Substitutions in a minibinder against a Bet v I/Major latex protein domain-containing protein

The target was a Bet v I/Major latex protein domain-containing protein from Marchantiales.

Target sequence, possibly a single domain: MPTLVHEVEMEVPAPTVWASLKDQNTIFPKIAPHVFTSIEDIEGPDGVPGSIRKVSFGSIAPGAFVKEKIVDFDMENFSVTAEEIEGGHLLQGFSKWVQKMQVVAVDDVKSKVVLTVEYEYSNQEILERTKGGMTTLFKAFEGYLRHSP

Starting binder sequence: LPMKRIEGETPEERAERKRLVEIAERIYNAKMAELEKKLAKAGGADRFKVGDALDALILAYYKFISSN

Predicted starting complex, target first:
Amino acid sequence: MPTLVHEVEMEVPAPTVWASLKDQNTIFPKIAPHVFTSIEDIEGPDGVPGSIRKVSFGSIAPGAFVKEKIVDFDMENFSVTAEEIEGGHLLQGFSKWVQKMQVVAVDDVKSKVVLTVEYEYSNQEILERTKGGMTTLFKAFEGYLRHSP
Amino acid sequence: LPMKRIEGETPEERAERKRLVEIAERIYNAKMAELEKKLAKAGGADRFKVGDALDALILAYYKFISSN
């Protein structure tokens, strides 16, 4: 199974990053409005396996969206795994896109966000843009969090 | 976003920092609006170029406010 792994270093403690991700539906459209118009929980409780969220993309991809099903959620290890079930990478040629995001402590003041994607299909341009977009988003998120500790 | 508190900062120093933060936010908002207009008109490879410029602007702004 092809796998992409990408890491973003955060000058923020891991528990803080993880806890703040509960507000991503509000924060991400604010810090990256060209990427996110809205993030909505459309079925089931937020962050529960089996729940579905809809991400409506911003002006970088007008009219585009993705629906993701949460397939795993681990409060103890700060990870969430989501499967794209409609739109998103499935409209770009991929037959599978399953994304795990984990917040890992580096020490008591620093962390890293580890993105692991299991995918089927191959498009290096899309993979590189995914890594680049992840970096931009989480470095902006870092700045946002450090401004409002 | 609220400003950080800096220990030992004089009232004059805080007022100047507040002014600079407000100027930075106004410049940021204006540049974001300009680039969003360019993005709305862009197609193909040009869209990704404008997207890269938006990313760079966002990173610079949030790096600035992380210290202020």
């Amino acid at each position: 199974m092809p796998t992409l792994v990408h890491e973003v270093e955060m000058e923020v403690p891991a528990p803080t990053v993880w806890a703040s991700l509960k507000d991503q539906n509000t924060i991400f459209p604010k810090i990256a409005p060209h990427v996110f118009t809205s993030i909505e929980d459309i079925e089931g409780p937020d962050g529960v396996p089996g729940s579905i969220r809809k991400v409506s993309f911003g002006s970088i991809a007008p009219g585009a969206f993705v629906k993701e099903k949460i397939v795993d959620f681990d409060m103890e290890n700060f990870s969430v795994t989501a499967e794209e079930i409609e739109g998103g990478h499935l409209l770009q040629g991929f037959s599978k896109w399953v994304q795990k995001m984990q917040v890992v402590a580096v020490d008591d003041v620093k962390s890293k966000v580890v993105l692991t994607v299991e995918y089927e299909y191959s498009n290096q341009e899309i993979l590189e843009r995914t890594k680049g977009g992840m970096t931009t988003l989480f470095k902006a998120f870092e700045g946002y969090l450090r401004h409002s500790p | 976003l609220p400003m950080k508190r800096i220990e030992g900062e004089t009232p004059e120093e805080r007022a100047e920092r507040k002014r600079l933060v407000e100027i930075a936010e106004r410049i940021y908002n204006a540049k974001m609006a300009e680039l969003e207009k360019k993005l709305a008109k862009a197609g193909g490879a040009d869209r990704f170029k404008v997207g890269d410029a938006l990313d760079a602007l966002i990173l610079a702004y949030y790096k600035f406010i992380s210290s202020n």

All structures and outcomes were computed, and none was confirmed by experiment.

1. By the model's reckoning, the Leu39Met/Ile65Gln variant was a weaker binder than the starting design, which remained the running best. Met39, in the binder's first helix, lay against target Ser59 and Ile60 as leucine had. Gln65, in the second helix, kept isoleucine's packing and backbone hydrogen bond with target His147. Binder Glu36 lost contact with target His34, but the largely unchanged contacts did not reveal which substitution mattered.

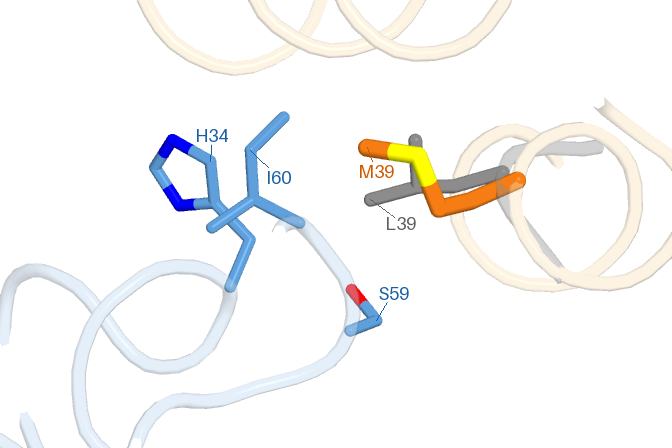
Leu39Met, with the old side chain in gray, the new one in orange, and target His34, Ser59 and Ile60 in blue. Dashes in these pictures mark polar contacts in a single prediction; some don't hold up in repeat predictions, and the text doesn't count them.

2. Leu39Tyr/Tyr62Trp/Ser66Trp was predicted to be highly unfavorable for binding. In the second helix, Tyr62 had nestled among target Ile31, Ala140, Gly143 and Tyr144, while Ser66 had met target Gly143 and Arg146. The variant could not be placed reliably on the target. Three larger side chains may have crowded the interface.

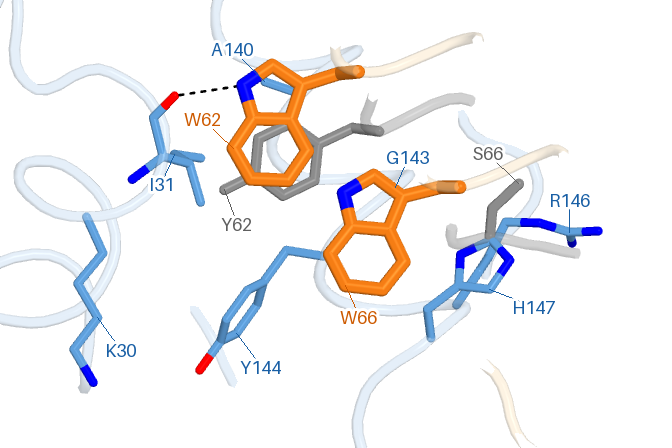
Tyr62Trp and Ser66Trp beside target Ile31, Ala140, Gly143, Tyr144 and Arg146.

3. With Asp55Tyr/Ser66Tyr, predicted affinity for the target worsened sharply. Asp55, in the second helix, had hydrogen-bonded to target His34 and rested against target Thr136. The new complex was too uncertain to interpret, although aromatic rings were plausibly too bulky for one or both of these sites, where short polar residues had fitted.

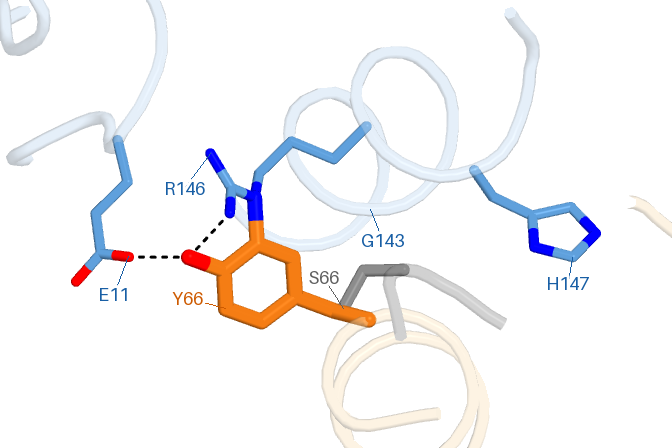
Ser66Tyr with target Glu11, Gly143, Arg146 and His147.

4. Relative to the running best, Ile65Leu strengthened the modelled association with the target and was carried forward. Leucine kept the packing and backbone hydrogen bond with target His147. In the binder's N-terminal loop, Met3 gained contact with that histidine, Lys4 formed a backbone-to-backbone hydrogen bond with it, and the Pro2 backbone bonded to target Ser148. Binder Ser66 lost contact with target Gly143. Moving the side-chain branch away from the backbone may have suited the helix and let the loop settle closer.

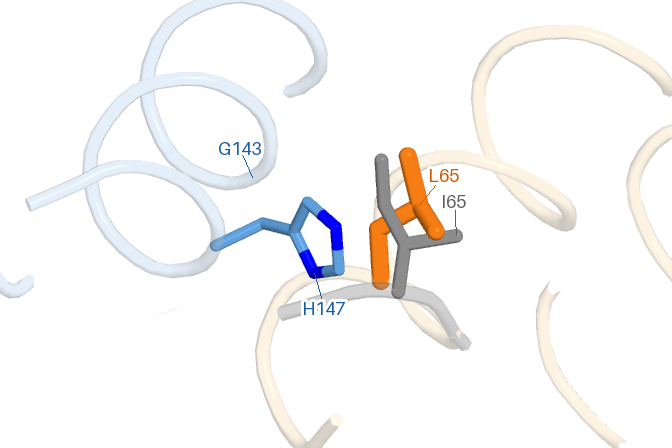
Ile65Leu next to target Gly143 and His147.

5. The model rated the Glu36Asn/Phe48Asp variant a far weaker binder than the running best. Asn36, in the first helix, still touched target His34 and hydrogen-bonded to target Ser59. Asp48, in the second, lost phenylalanine's contact with target Arg129, and contacts with target Pro62, His147 and Ser148 lapsed elsewhere. A ring lying against the arginine may have served better than a short acidic group, though the two substitutions were not separated.

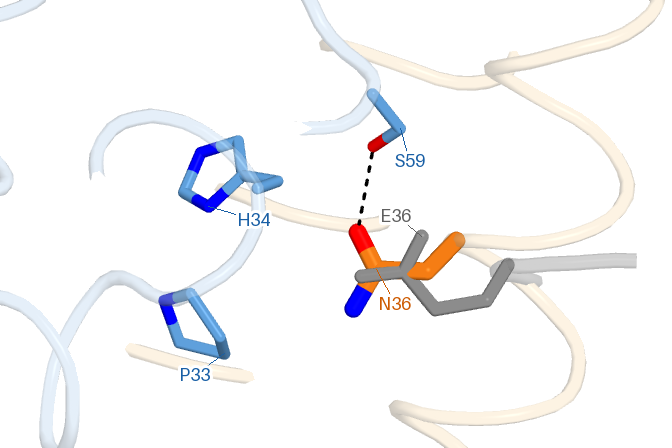
Glu36Asn with target Pro33, His34 and Ser59.

6. Lys4Tyr/Val21Arg was computed to be strongly unfavorable for binding. Tyr4 removed a positive charge near target Arg146 and lay against target Arg146, His147 and Pro149, but lost the backbone bond to the histidine. Binder Pro2 and Met3 also lost their contacts. Arg21, in the first helix, added a hydrogen bond to valine's contact with target His147, and binder Asp52 gained a salt bridge to target Arg129. These gains apparently failed to offset the changes in the loop.

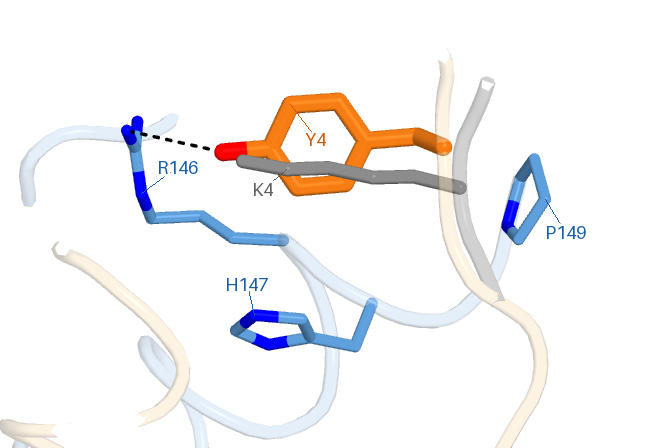
Lys4Tyr alongside target Arg146, His147 and Pro149.

7. With Met3Leu, computed affinity for the target worsened. Methionine had rested against target His147, whereas leucine only grazed it. Binder Lys4 lost its backbone bond to that histidine, Val21 lost contact with it, and the Pro2 backbone switched to it from target Ser148. The longer, more flexible methionine probably supported this arrangement of the loop better.

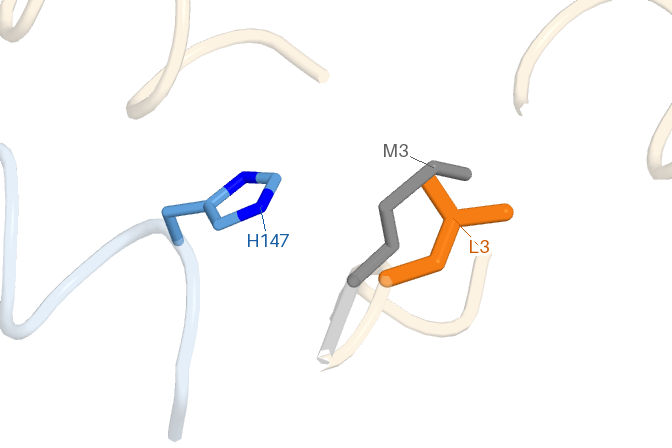
Met3Leu near target His147.

8. Relative to the running best, Lys4Leu/Ser66Gln greatly weakened the predicted association. Leu4 gave up lysine's backbone bond to target His147 and its contact with target Pro149, and binder Met3 and Val21 also parted from the histidine. Gln66 kept serine's hydrogen bond to target Arg146 and additionally touched target Gly143. Any relief from removing the like charge at position 4 seemed to be outweighed again.

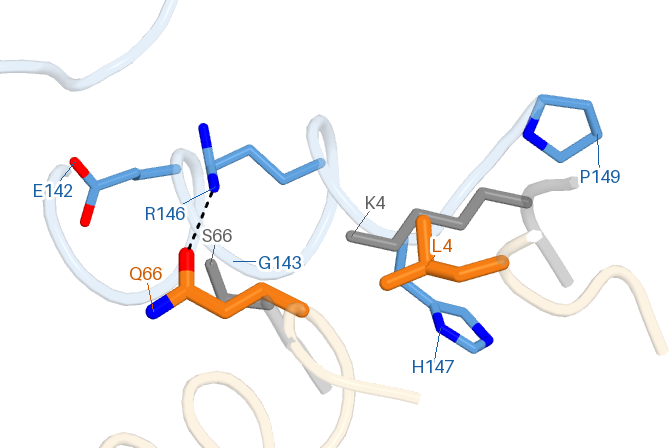
Ser66Gln and Lys4Leu with target Gly143, Arg146, His147 and Pro149.

9. By the model's reckoning, the Ile58Thr/Ser67Asp variant was a stronger binder than the running best, and both substitutions were kept. Position 58, in the second helix, only brushed target Ile31, His34 and Ala140 with either side chain, and position 67 had no lasting contact before or after. Binder Met32 and Arg47 lost their packing against target Pro33 and Pro62, respectively. The contacts did not explain the gain.

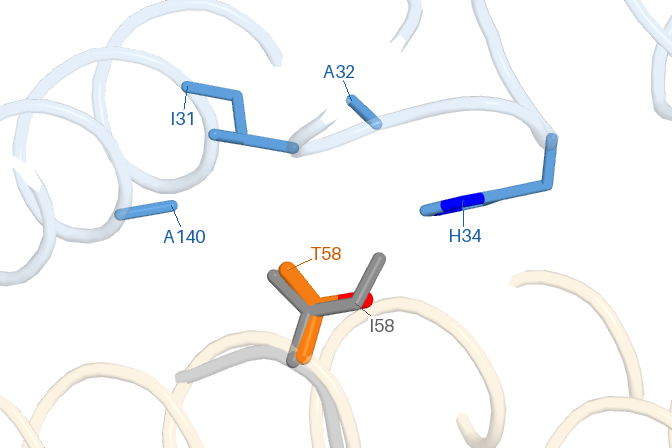
Ile58Thr near target Ile31, Ala32, His34 and Ala140.

10. Arg47Val/Asp55Pro/Ser66Thr was predicted to be very unfavorable for binding. All three original residues had made hydrogen bonds from the second helix: Arg47 to the backbone of target Ser59 and Ile60, Asp55 to target His34, and Ser66 to target Arg146. No dependable binding geometry emerged. Valine and proline side chains cannot form such bonds, and proline may also have distorted the helix.

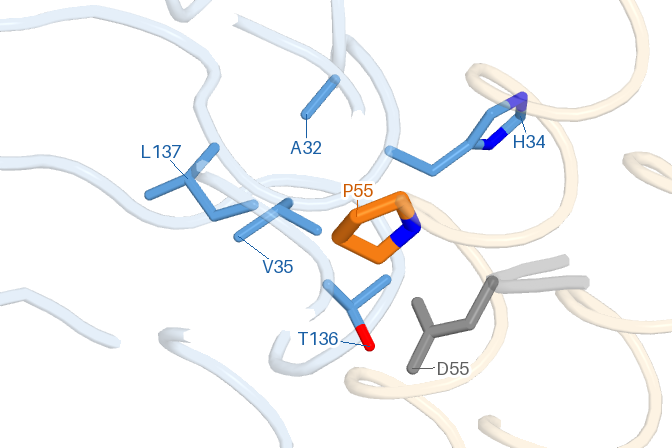
Asp55Pro with target Ala32, His34, Val35, Thr136 and Leu137.

11. With Glu36Gly, predicted affinity for the target fell steeply. Glutamate had hydrogen-bonded to target Ser59, while glycine made no persistent contact, although binder Met32 came to touch target His34. Because this substitution stood alone, it showed that position 36 mattered. The cost probably came from the missing side-chain contact, perhaps together with a more flexible first helix.

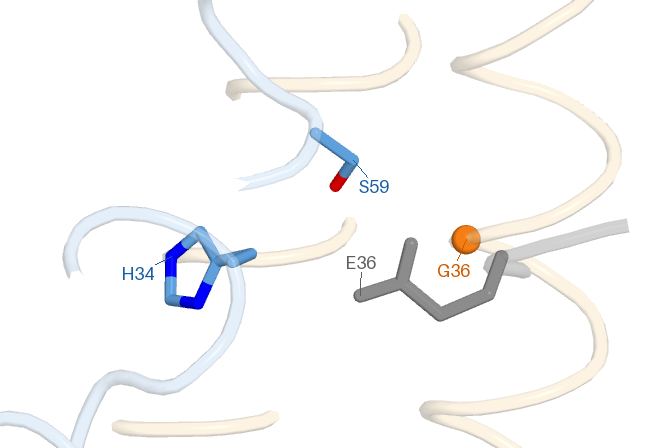
Glu36Gly beside target His34 and Ser59.

12. Relative to the running best, Phe48His/Leu65Met left the modelled association about the same and was not adopted. His48 lay against target Arg129 as phenylalanine had and added a hydrogen bond to it. Met65 preserved leucine's packing and backbone bond with target His147. Keeping a ring at one site and a nonpolar chain at the other appeared sufficient.

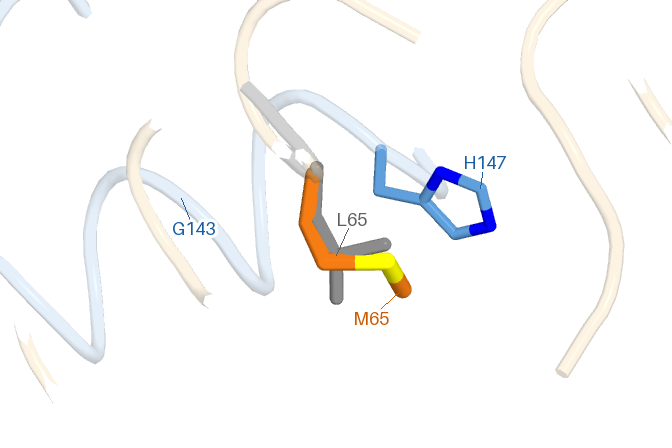
Leu65Met with target Gly143 and His147.

13. The model judged the Pro2Thr/Met32Ser/Leu54Ala variant a much weaker binder than the running best. Thr2 retained the backbone bond to target Ser148, while Ser32, in the first helix, lost methionine's glancing contact with target Pro33 and His34. Ala54, in the second helix, still met target His34, and binder Arg47 traded its bond to target Ser59 for packing against target Ile60 and Pro62. Shrinking two nonpolar residues may have loosened the interface or the binder's own fold.

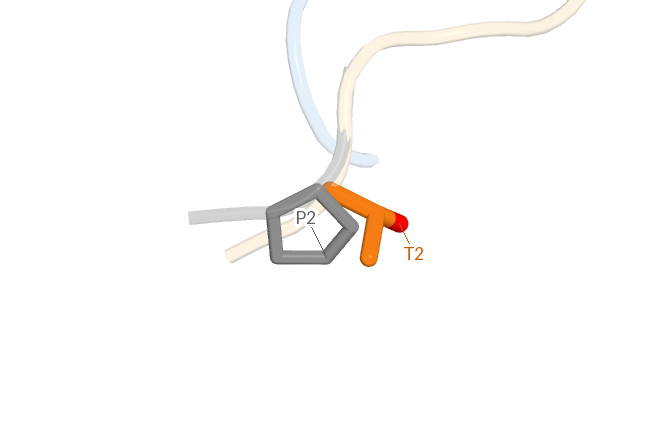
Pro2Thr, with no target residue near enough to be drawn.

14. Lys4Tyr/Asp55Tyr was computed to be highly unfavorable for binding. Lys4 had engaged target His147 and Pro149, and Asp55 target His34 and Thr136, but the variant's placement was too doubtful to assign new contacts. Each substitution had already appeared in a variant that fared very poorly, so either or both could have been responsible.

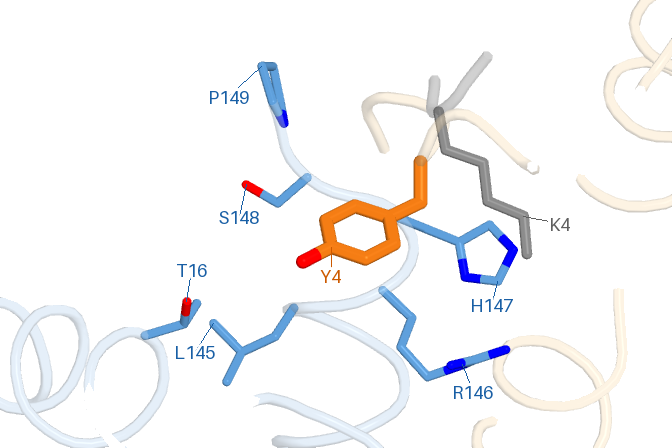
Lys4Tyr near target Arg146, His147, Ser148 and Pro149.

15. With Met3Asn/Thr58Gln/Ser66Gln, expected affinity for the target dropped sharply. Met3 had touched target His147, Thr58 had skimmed target Ile31, His34 and Ala140, and Ser66 had bonded to target Arg146. The model gave no trustworthy complex. Crowding by the longer glutamines and loss of methionine's nonpolar surface were both possible causes.

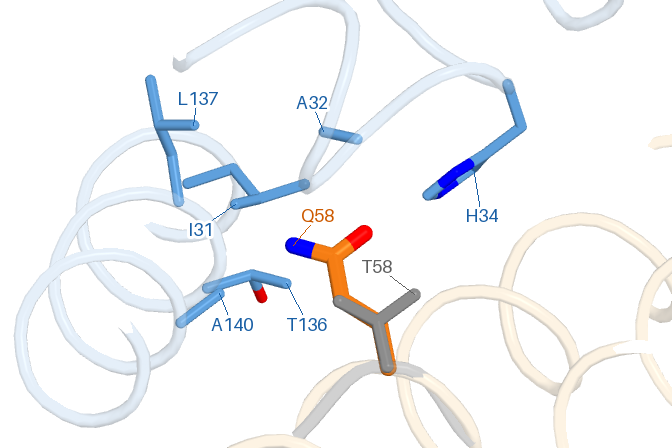
Thr58Gln with target Ile31, His34, Thr136 and Ala140.

16. Relative to the running best, Pro2Ser/Gly51Ile/Ser66Gly strengthened the predicted association, and all three were carried forward. Ile51, in the second helix, reached target Ile60 where glycine had held no contact. Ser2 lost the backbone bond to target Ser148, Gly66 lost serine's bond to target Arg146, and binder Met3 and Lys4 released target His147. Meanwhile, binder Arg17 settled against target Ser148 and bonded to its backbone. The new nonpolar contact was a plausible source of the gain, but no variant isolated it.

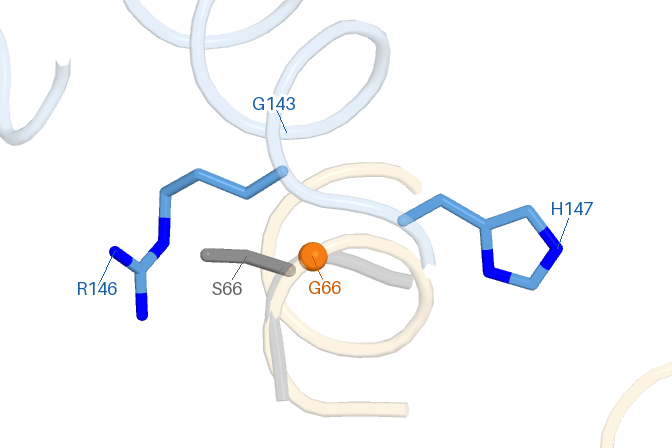
Ser66Gly beside target Gly143, Arg146 and His147.

17. By the model's reckoning, the Phe48Leu/Leu65Tyr/Asp67Arg variant was a weaker binder than the running best. Leu48 scarcely reached target Arg129, and Arg67 lost aspartate's faint contact with target Arg146. Tyr65 kept the interactions with target His147 and added contact with target Tyr144, while binder Arg17 and Val21 lost their contacts. Removing the ring at position 48, or placing a positive charge near a target arginine, may have been the cost.

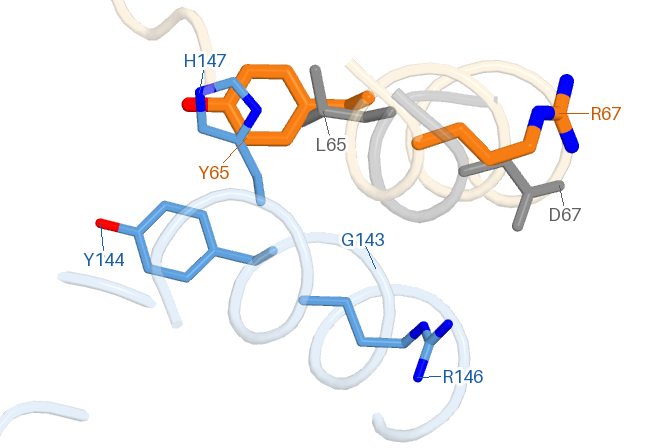
Leu65Tyr and Asp67Arg with target Gly143, Tyr144, Arg146 and His147.

18. Arg5Thr/Leu59Ile/Leu65Tyr was predicted to be roughly neutral for binding and was not kept. Thr5, in the loop, lost arginine's hydrogen bond to target Ser148. Ile59, in the second helix, touched target Thr136 and Lys139 as leucine had, and Tyr65 again reached target Tyr144. Binder Arg17 and Val21 disengaged, but Ser2 and Lys4 gained bonds to target His147 and Arg146, respectively. Tyrosine thus seemed tolerable, suggesting that the preceding variant's loss arose at position 48 or 67.

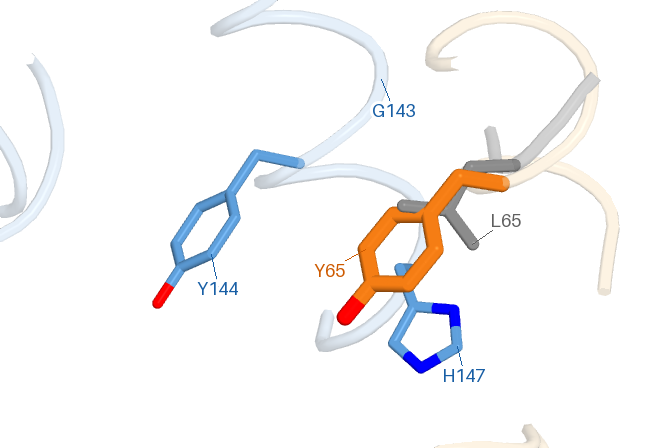
Leu65Tyr next to target Gly143, Tyr144 and His147.

19. With Glu36Pro, modelled affinity for the target worsened. Proline touched target Ser59 but lacked glutamate's hydrogen bond to it. Binder Met32 and Lys4 gained contacts, whereas Arg17 and Val21 lost theirs with target Ser148 and His147. As with glycine, the likely causes were the missing bond and a residue poorly suited to a helix.

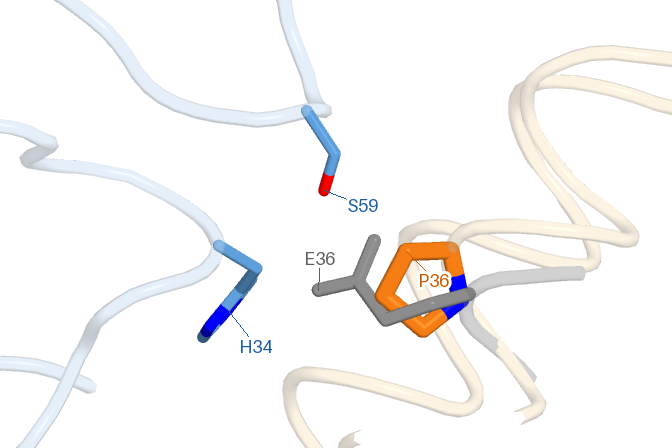
Glu36Pro with target His34 and Ser59.

The best design overall was variant 16, which carried Pro2Ser/Gly51Ile/Ile58Thr/Ile65Leu/Ser66Gly/Ser67Asp and was predicted to bind far better than the starting design, with a confidently modelled interface.

Final binder sequence: LSMKRIEGETPEERAERKRLVEIAERIYNAKMAELEKKLAKAGGADRFKVIDALDALTLAYYKFLGDN

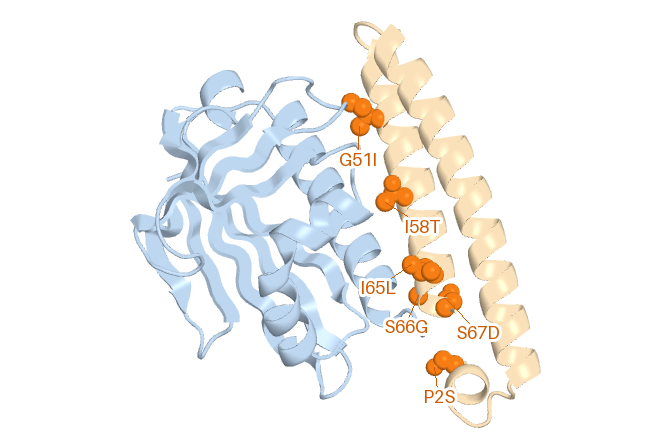
The whole final complex, with the target in pale blue, the binder in pale orange and the side chains that differ from the start as orange spheres.

The predictions favored a binder whose second helix carried most of the interface: Ile51 against target Ile60, Leu54 and Asp55 against target His34, Leu59 against target Thr136 and Lys139, and Tyr62 among target Ile31, Ala140, Gly143 and Tyr144. Target Arg129 appeared to suit a ring at binder position 48, accompanied by a salt bridge from Asp52. At binder position 65, facing target His147, leucine was preferred to isoleucine, and methionine and tyrosine seemed acceptable. Hydrogen bonds flanked this surface. Binder Glu36 held target Ser59, binder Arg47 held the backbone of the same loop, and binder Arg5, Arg14 and Arg17 engaged the target's terminal Ser148 and Pro149.

The predictions disfavored glycine or proline at binder position 36, and leucine at position 3 while that loop lay against target His147. They also argued against replacing binder Lys4 with tyrosine or leucine, replacing Asp55 with tyrosine or proline, or putting anything larger than serine at position 66, although those substitutions were only ever tested alongside others.